Scientist: How does a nanobody grip a surface that mixes greasy side chains with acidic ones? It has to cover the first kind without leaving the second stranded from water. That is the problem posed by this site on the YfcL protein from Catenovulum.

The target sequence is: MQQAQEFLDEIENKLDALVANADEDTLFTSGYLRGHIMLAAGYLENDNKMTIDNIISATNDSLEKAIAAGELSDEDQVLVKSLWASLL

The starting nanobody is: QVQLQESGGGLVQAGGSLRLSCAVSGSGYIFYRMDWYRQAPGKQRELVASLYRRGSTNYADSVKGRFTITRDNAKNTVYLQMNSLKPEDTAVYYCHAAAMPALNGNAPNEYWGQGTQVTVSS

Co-folded model of the target and the binder:
Amino acid sequence: MQQAQEFLDEIENKLDALVANADEDTLFTSGYLRGHIMLAAGYLENDNKMTIDNIISATNDSLEKAIAAGELSDEDQVLVKSLWASLL
Amino acid sequence: QVQLQESGGGLVQAGGSLRLSCAVSGSGYIFYRMDWYRQAPGKQRELVASLYRRGSTNYADSVKGRFTITRDNAKNTVYLQMNSLKPEDTAVYYCHAAAMPALNGNAPNEYWGQGTQVTVSS
């Protein structure tokens, strides 16, 4: 729990640093990814299953579902996936 | 709040043209996909056209080459230009958006307009 919370705090710090001087691509990708991460973490916390590994796995699953549903252009898929990888 | 309002529908002869408009409201949102759907009587709602935030587009096979989706950022409006209309294009057309708040970390969501009727007479 505390290690998972520290993981989330670090992600938030990194994302916050990105938006301070963001172009439109960075503003979108950081906000989109933050939304997926925080939603996944919220469900895991409610189920008392919040661990670093579970956050990563649930976020990956959430992103793949959104991509399969056609939510993102090919270009935005690459941007979101690259940002996510850089946070890990 | 995000609100979508369609306009521009009506009655048109086959071979004619119409332009649908979707006025978009919702300050502080990033609209990363805008779509037009349609639903003919007795049929399922189908995706007609999509416009992604960076400008790429996608179209249903049945409308490729005849319909064009565009956006005017200054007017915050999405358009569907429909050319060479056919009786089978008769449907209620719906504006749809995938959007998220820009800065507060809330998850993406979907929004629908009320629809506008397009009727193509033979």

Colleague: Every structure and outcome here is a computed prediction, untested by experiment. Numbering runs sequentially along each chain, with no antibody scheme. The target offers helical residues such as Leu27, Phe28 and Tyr32, a loop from Gly70 to Ser73, and acids including Asp25, Glu71 and Asp76. The binder meets them with all three CDR loops and has a Tyr32 of its own.

Scientist: Taking mutations on the binder, tell me what Leu103→Phe does to affinity.

Colleague: It leaves predicted affinity about unchanged. In CDR3, Leu103 only grazes the target's Leu27. The larger ring settles against it, but that brings no evident benefit, so the starting design stays.

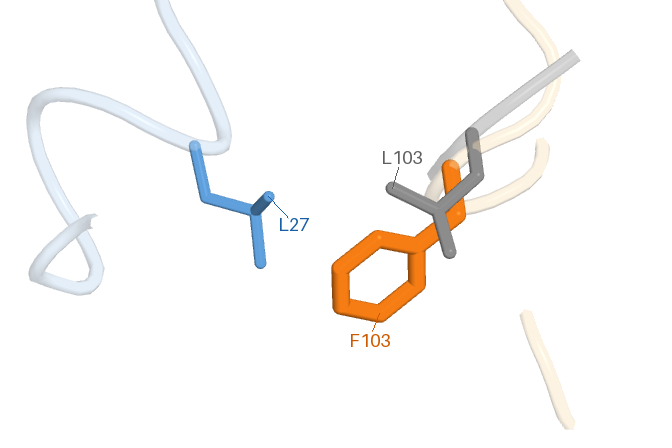
Leu103→Phe beside the target's Leu27, with the old side chain gray, the new one orange and target residues blue. Dashes in these pictures mark polar contacts in a single prediction; only those that persist from model to model count as bonds in the text.

Scientist: How does Ile30→Phe/Arg53→Tyr affect recognition of the target?

Colleague: Predicted recognition suffers. Ile30 in CDR1 rests on the target's Leu27 and Phe28, while Arg53 in CDR2 lies against Phe28 and forms salt bridges with Asp25 and Asp76. The candidate has no reliable pose. Lost charge pairing or crowding could be responsible, and I cannot separate the two.

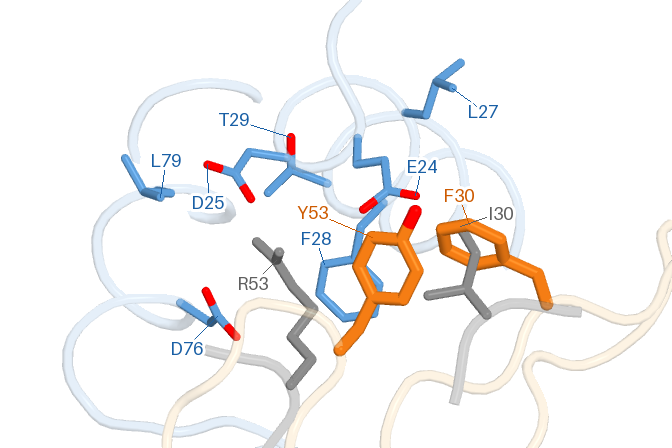
Ile30→Phe/Arg53→Tyr among target residues including Asp25, Leu27, Phe28 and Asp76.

Scientist: Is Ile30→Val/Arg54→Lys a stronger or weaker binder than the best design so far?

Colleague: Neither, it is predicted to be about on par. The shorter valine keeps the target's Phe28 but lets go of Leu27. In CDR2, lysine preserves Arg54's salt bridge to the target's Asp25, though not its contact with Glu75. Keeping each side chain's character seems sufficient.

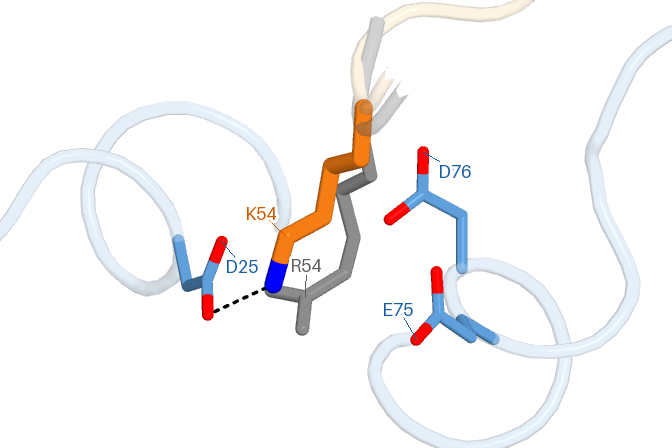
Arg54→Lys near the target's Asp25, Glu75 and Asp76.

Scientist: Does Gly105→Pro improve binding?

Colleague: No, predicted binding declines. Gly105 in CDR3 just brushes the target's Arg34 and Gly35, and with proline no dependable pose emerges. Glycine permits backbone angles that proline forbids, so the loop may need that freedom.

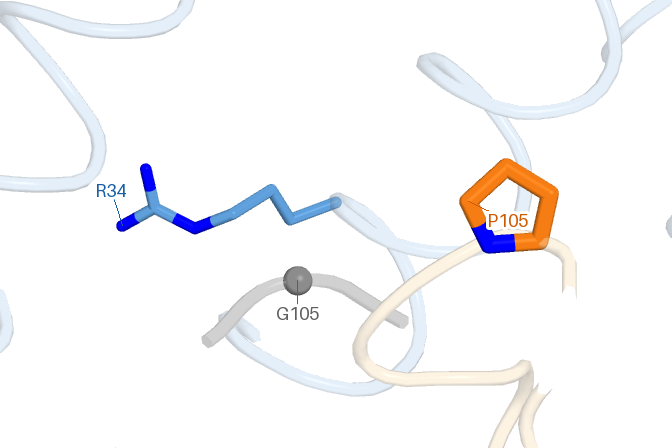
Gly105→Pro laid onto the earlier design's pose, near the target's Arg34.

Scientist: Does Ala98→Leu/Asn106→Gly make the binder stickier?

Colleague: Yes, far stickier in the prediction, and it becomes the best design so far. Both positions are in CDR3. Ala98 has no lasting contact, whereas leucine reaches the target's Glu71, presumably along its hydrocarbon stem. Asn106 skims the target's Gly35, and glycine gives that up but may let the loop bend more comfortably. Neither mutation can take the credit alone.

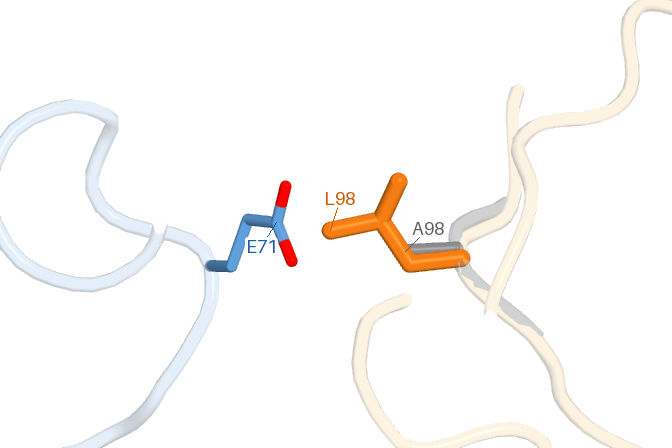
Ala98→Leu beside the target's Glu71.

Scientist: With those carried forward, what does Met100→Val do to affinity?

Colleague: It raises predicted affinity, so valine is kept in the best design so far. Met100 in CDR3 lies on the target's Phe28, Gly31 and Tyr32. Valine leaves Gly31 but retains both rings, and the binder's Leu103 now meets the target's Val19. A compact, less flexible side chain may seat the loop better.

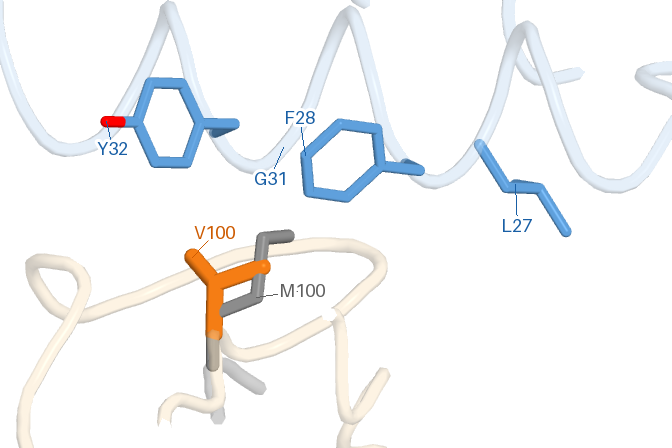
Met100→Val with the target's Leu27, Phe28, Gly31 and Tyr32.

Scientist: Tell me what Tyr32→Arg/Pro108→Leu does to affinity.

Colleague: It lowers predicted affinity sharply. The binder's Tyr32, in CDR1, nestles among the target's Phe28, Tyr32, Glu71 and Leu72. Pro108 in CDR3 sits on the target's Tyr32, Gly35 and His36. With both rings replaced, the candidate finds no trustworthy pose. A charge among greasy residues and a loosened loop are both plausible causes.

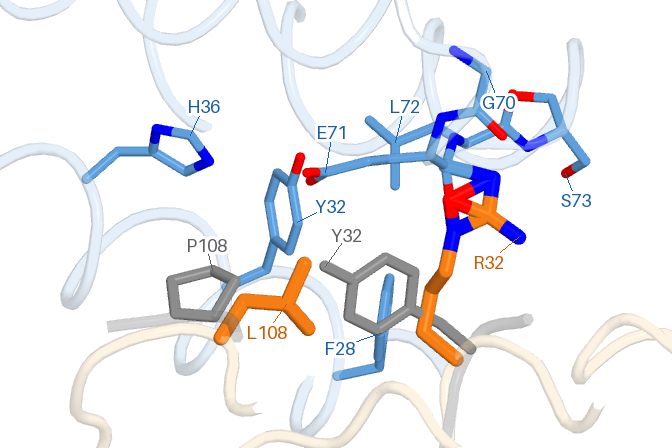
Tyr32→Arg/Pro108→Leu with target residues including Phe28, Tyr32, His36 and Leu72.

Scientist: What is the effect of Arg54→Lys/Ala107→Asn on recognition?

Colleague: Predicted recognition looks essentially the same. Lysine again pairs with the target's Asp25. Ala107 in CDR3 rests on the target's Leu39, while the polar asparagine only skims Leu39 and Gly35. The binder's Pro108 loses the target's His36, and its Arg53 gains a salt bridge to Glu24. The best design so far stands.

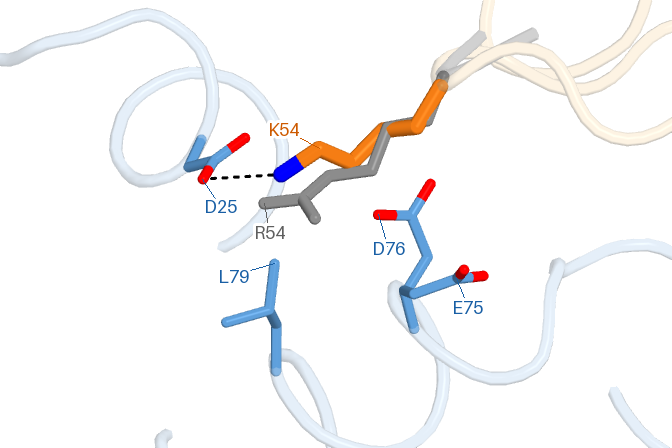
Arg54→Lys near the target's Asp25, Glu75, Asp76 and Leu79.

Scientist: Is Tyr52→Leu/Val100→Ala stronger or weaker than the best design so far?

Colleague: Much weaker, by prediction. Tyr52 in CDR2 hydrogen-bonds to the backbone of the target's Gly70 and lies over Leu72 and Ser73. Leucine retains only Ser73, while Ala100 keeps the target's Tyr32 but loses Phe28. The binder's Tyr32 also slips off Leu72. New hydrogen bonds from the binder's Tyr32 to Glu71 and its Arg33 to the Ala69 backbone apparently cannot compensate. Either mutation could contribute.

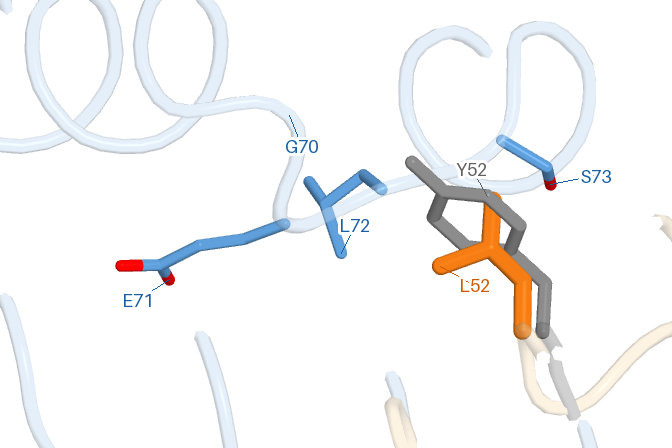
Tyr52→Leu against the target's loop from Gly70 to Ser73.

Scientist: Does Tyr52→Ile/Pro108→Asp improve binding?

Colleague: No, modelled binding falls steeply. Isoleucine still covers the target's Leu72 and Ser73, but has no hydroxyl for Gly70. The binder's Arg33 also leaves Gly70 for the Ala69 backbone, and its Tyr32 loses Leu72. Asp108 hardly reaches the target's Tyr32 and His36, where proline sat closely. Two patches are disturbed at once, so the blame may be shared.

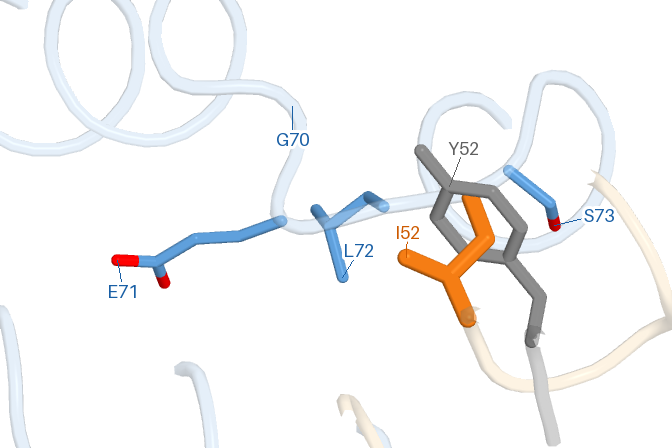
Tyr52→Ile beside the target's Gly70, Glu71, Leu72 and Ser73.

Scientist: Does Ile30→Val/Tyr52→Glu make it stickier?

Colleague: No, it is predicted to be far less sticky. Val30 again loses the target's Leu27. Glu52 touches Ser73 but loses Leu72 and the Gly70 hydrogen bond, and brings negative charge to an acidic surface. Valine was tolerated in an earlier candidate, so I suspect position 52, though this pair does not isolate it.

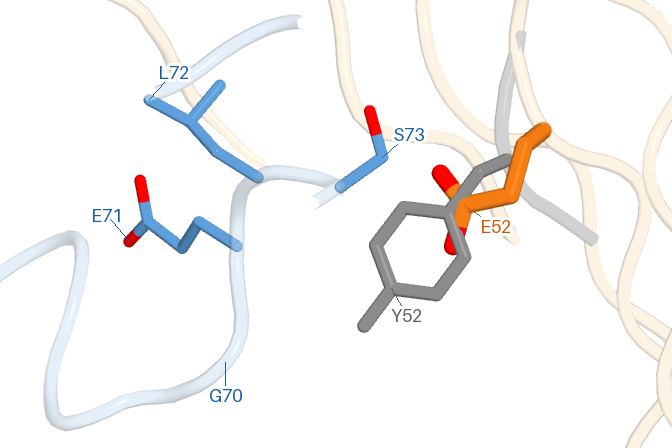
Tyr52→Glu facing the target's Gly70, Glu71, Leu72 and Ser73.

Scientist: What does Tyr32→Ala alone do to affinity?

Colleague: It greatly reduces predicted affinity. Alanine keeps the target's Phe28 but cannot reach its Tyr32, Glu71 or Leu72. The binder's Leu103 and Ala107 also come away from Val19 and Leu39, and new contacts with the target's Glu24 and Glu71 do not rescue it. I infer that the large ring fills the space between helix and loop and steadies the wider interface.

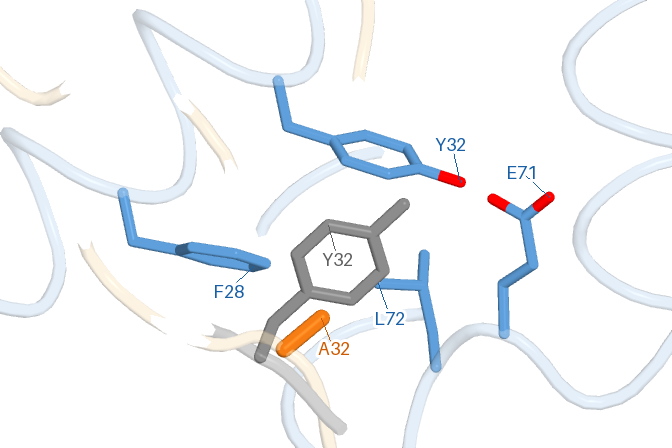
Tyr32→Ala with the target's Phe28, Tyr32, Glu71 and Leu72.

Scientist: Tell me what Ala107→Asn does to affinity by itself.

Colleague: Predicted affinity stays about level. Close contact with the target's Leu39 becomes a light touch on Leu39 and Gly35, and the binder's Pro108 again loses His36. Those particular contacts seem dispensable.

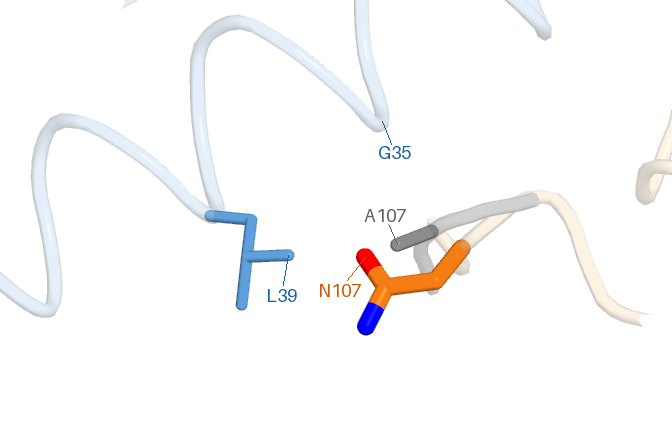
Ala107→Asn near the target's Gly35 and Leu39.

Scientist: And how does Arg54→Lys alone affect recognition?

Colleague: It looks essentially the same in the prediction. Lysine holds the salt bridge to the target's Asp25 and adds one to Glu75. Either positive side chain seems to serve, and the extra pairing may be offset by the cost of shedding water.

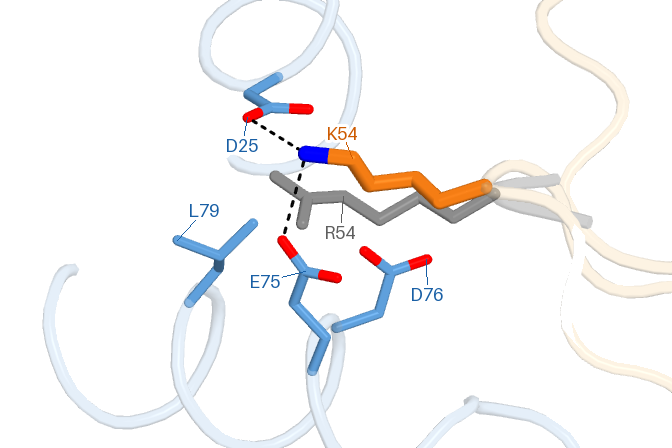
Arg54→Lys among the target's Asp25, Glu75, Asp76 and Leu79.

Scientist: Is Asn109→Gly stronger or weaker?

Colleague: Neither, it is computed to be about on par with the best design so far. Neither residue at this CDR3 position keeps in touch with the target, so there is little at the interface to gain or lose.

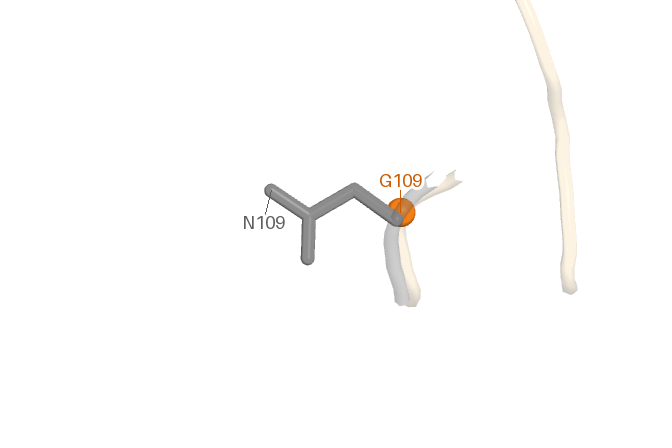
Asn109→Gly, with no target residue close enough to be drawn.

Scientist: Does Ala102→Leu improve binding?

Colleague: No, predicted binding is comparable. Ala102 in CDR3 grazes the target's Leu27 and Gly31. Leucine presses on Leu27, but the neighbouring Leu103 loses the target's Val19, so one greasy contact may simply replace another.

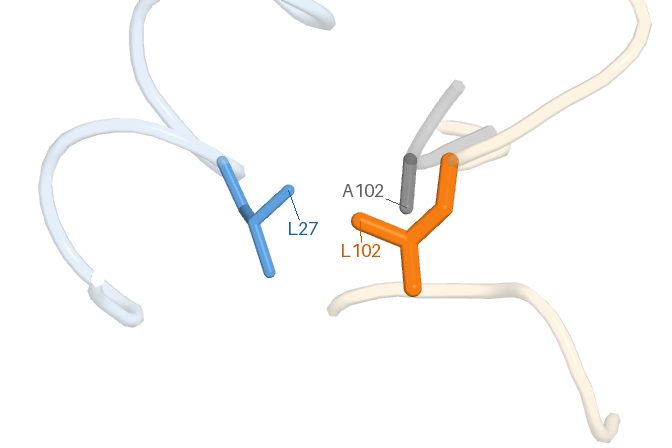
Ala102→Leu beside the target's Leu27.

Scientist: Does Pro108→Tyr make the binder stickier?

Colleague: No, the prediction makes it less sticky. Tyrosine touches the target's Glu71 instead of proline's patch of Tyr32, Gly35 and His36. The binder's Leu103 and Ala107 also lose Val19 and Leu39. Proline probably both fits against the helix and shapes CDR3, which would agree with the leucine and aspartate candidates.

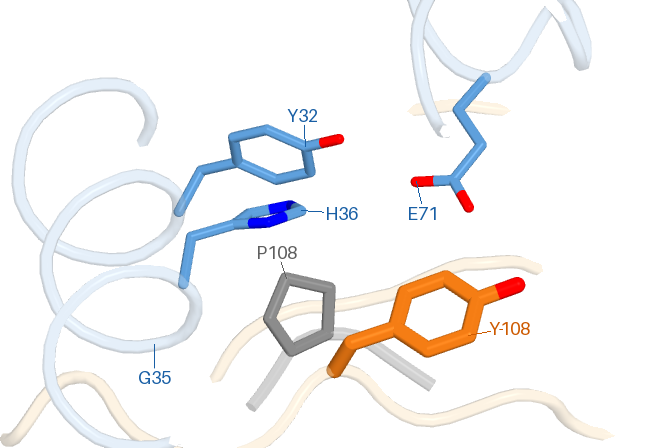
Pro108→Tyr with the target's Tyr32, Gly35, His36 and Glu71.

Scientist: What does Leu98→Asn/Pro101→Gln do to affinity?

Colleague: It leaves predicted affinity much as it is. Asn98 only brushes the target's Glu71, which the binder's Arg33 now leans on. Gln101 in CDR3 skims the target's Gly31 just as proline does. This cautions against crediting the earlier large gain to leucine's contact, and the contacts leave that gain unexplained.

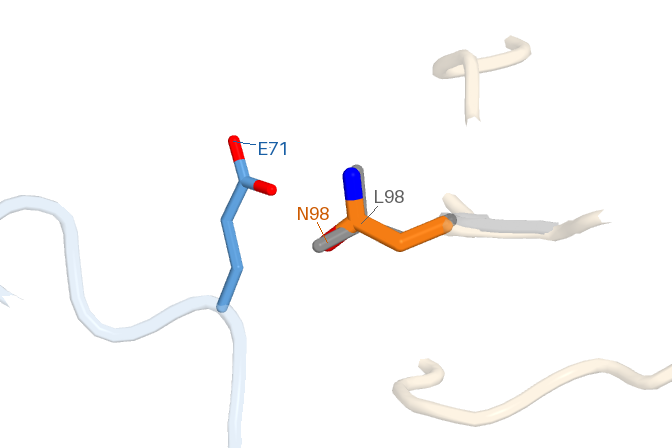
Leu98→Asn beside the target's Glu71.

Scientist: Tell me what Leu103→Tyr does to affinity.

Colleague: Predicted affinity is about unchanged. Leucine rests on the target's Val19, whereas tyrosine has no persistent contact. As with phenylalanine, this position seems to matter little, which also suggests that the Val19 contact is not why Met100→Val helps.

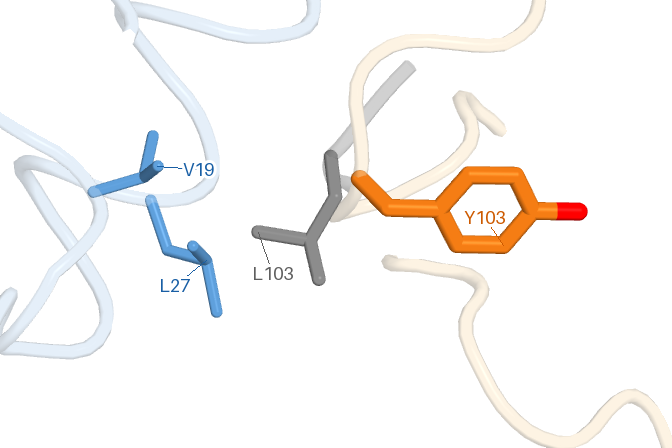
Leu103→Tyr near the target's Val19 and Leu27.

Scientist: Which design comes out best overall?

Colleague: The one carrying Ala98→Leu/Met100→Val/Asn106→Gly. It is predicted to bind far better than the starting nanobody, with a confidently modelled interface.

Its sequence is: QVQLQESGGGLVQAGGSLRLSCAVSGSGYIFYRMDWYRQAPGKQRELVASLYRRGSTNYADSVKGRFTITRDNAKNTVYLQMNSLKPEDTAVYYCHALAVPALNGGAPNEYWGQGTQVTVSS

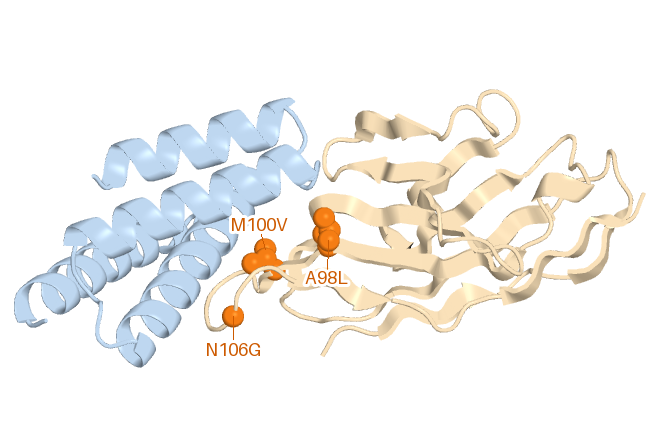
The whole final complex, with the target pale blue, the binder pale orange and the side chains that differ from the start as orange spheres.

Scientist: So what does this target want from a binder?

Colleague: The predictions favor a large aromatic residue at binder position 32, spanning the target's Phe28, Tyr32, Glu71 and Leu72. They favor tyrosine at 52, covering Leu72 and Ser73 and joining the binder's Arg33 in hydrogen bonding to the Gly70 backbone, although every replacement at 52 comes with a second mutation. Around the target's Phe28, they favor compact branched side chains: isoleucine or valine at 30, and valine at 100. Facing the target's Asp25 and Asp76, the favored design keeps Arg53, with either arginine or lysine at 54.

In CDR3, the predictions favor Pro108 against the helix, Gly105 rather than proline, and the Leu98/Gly106 pair, though asparagine at 98 is tolerated alongside Gln101. Positions 101, 102, 103, 107 and 109 accept the substitutions tried, and extra contact at 102 or 103 earns nothing evident. The changes to avoid are removing either tyrosine ring, replacing Pro108, stiffening position 105, and putting aromatics at 30 and 53 together.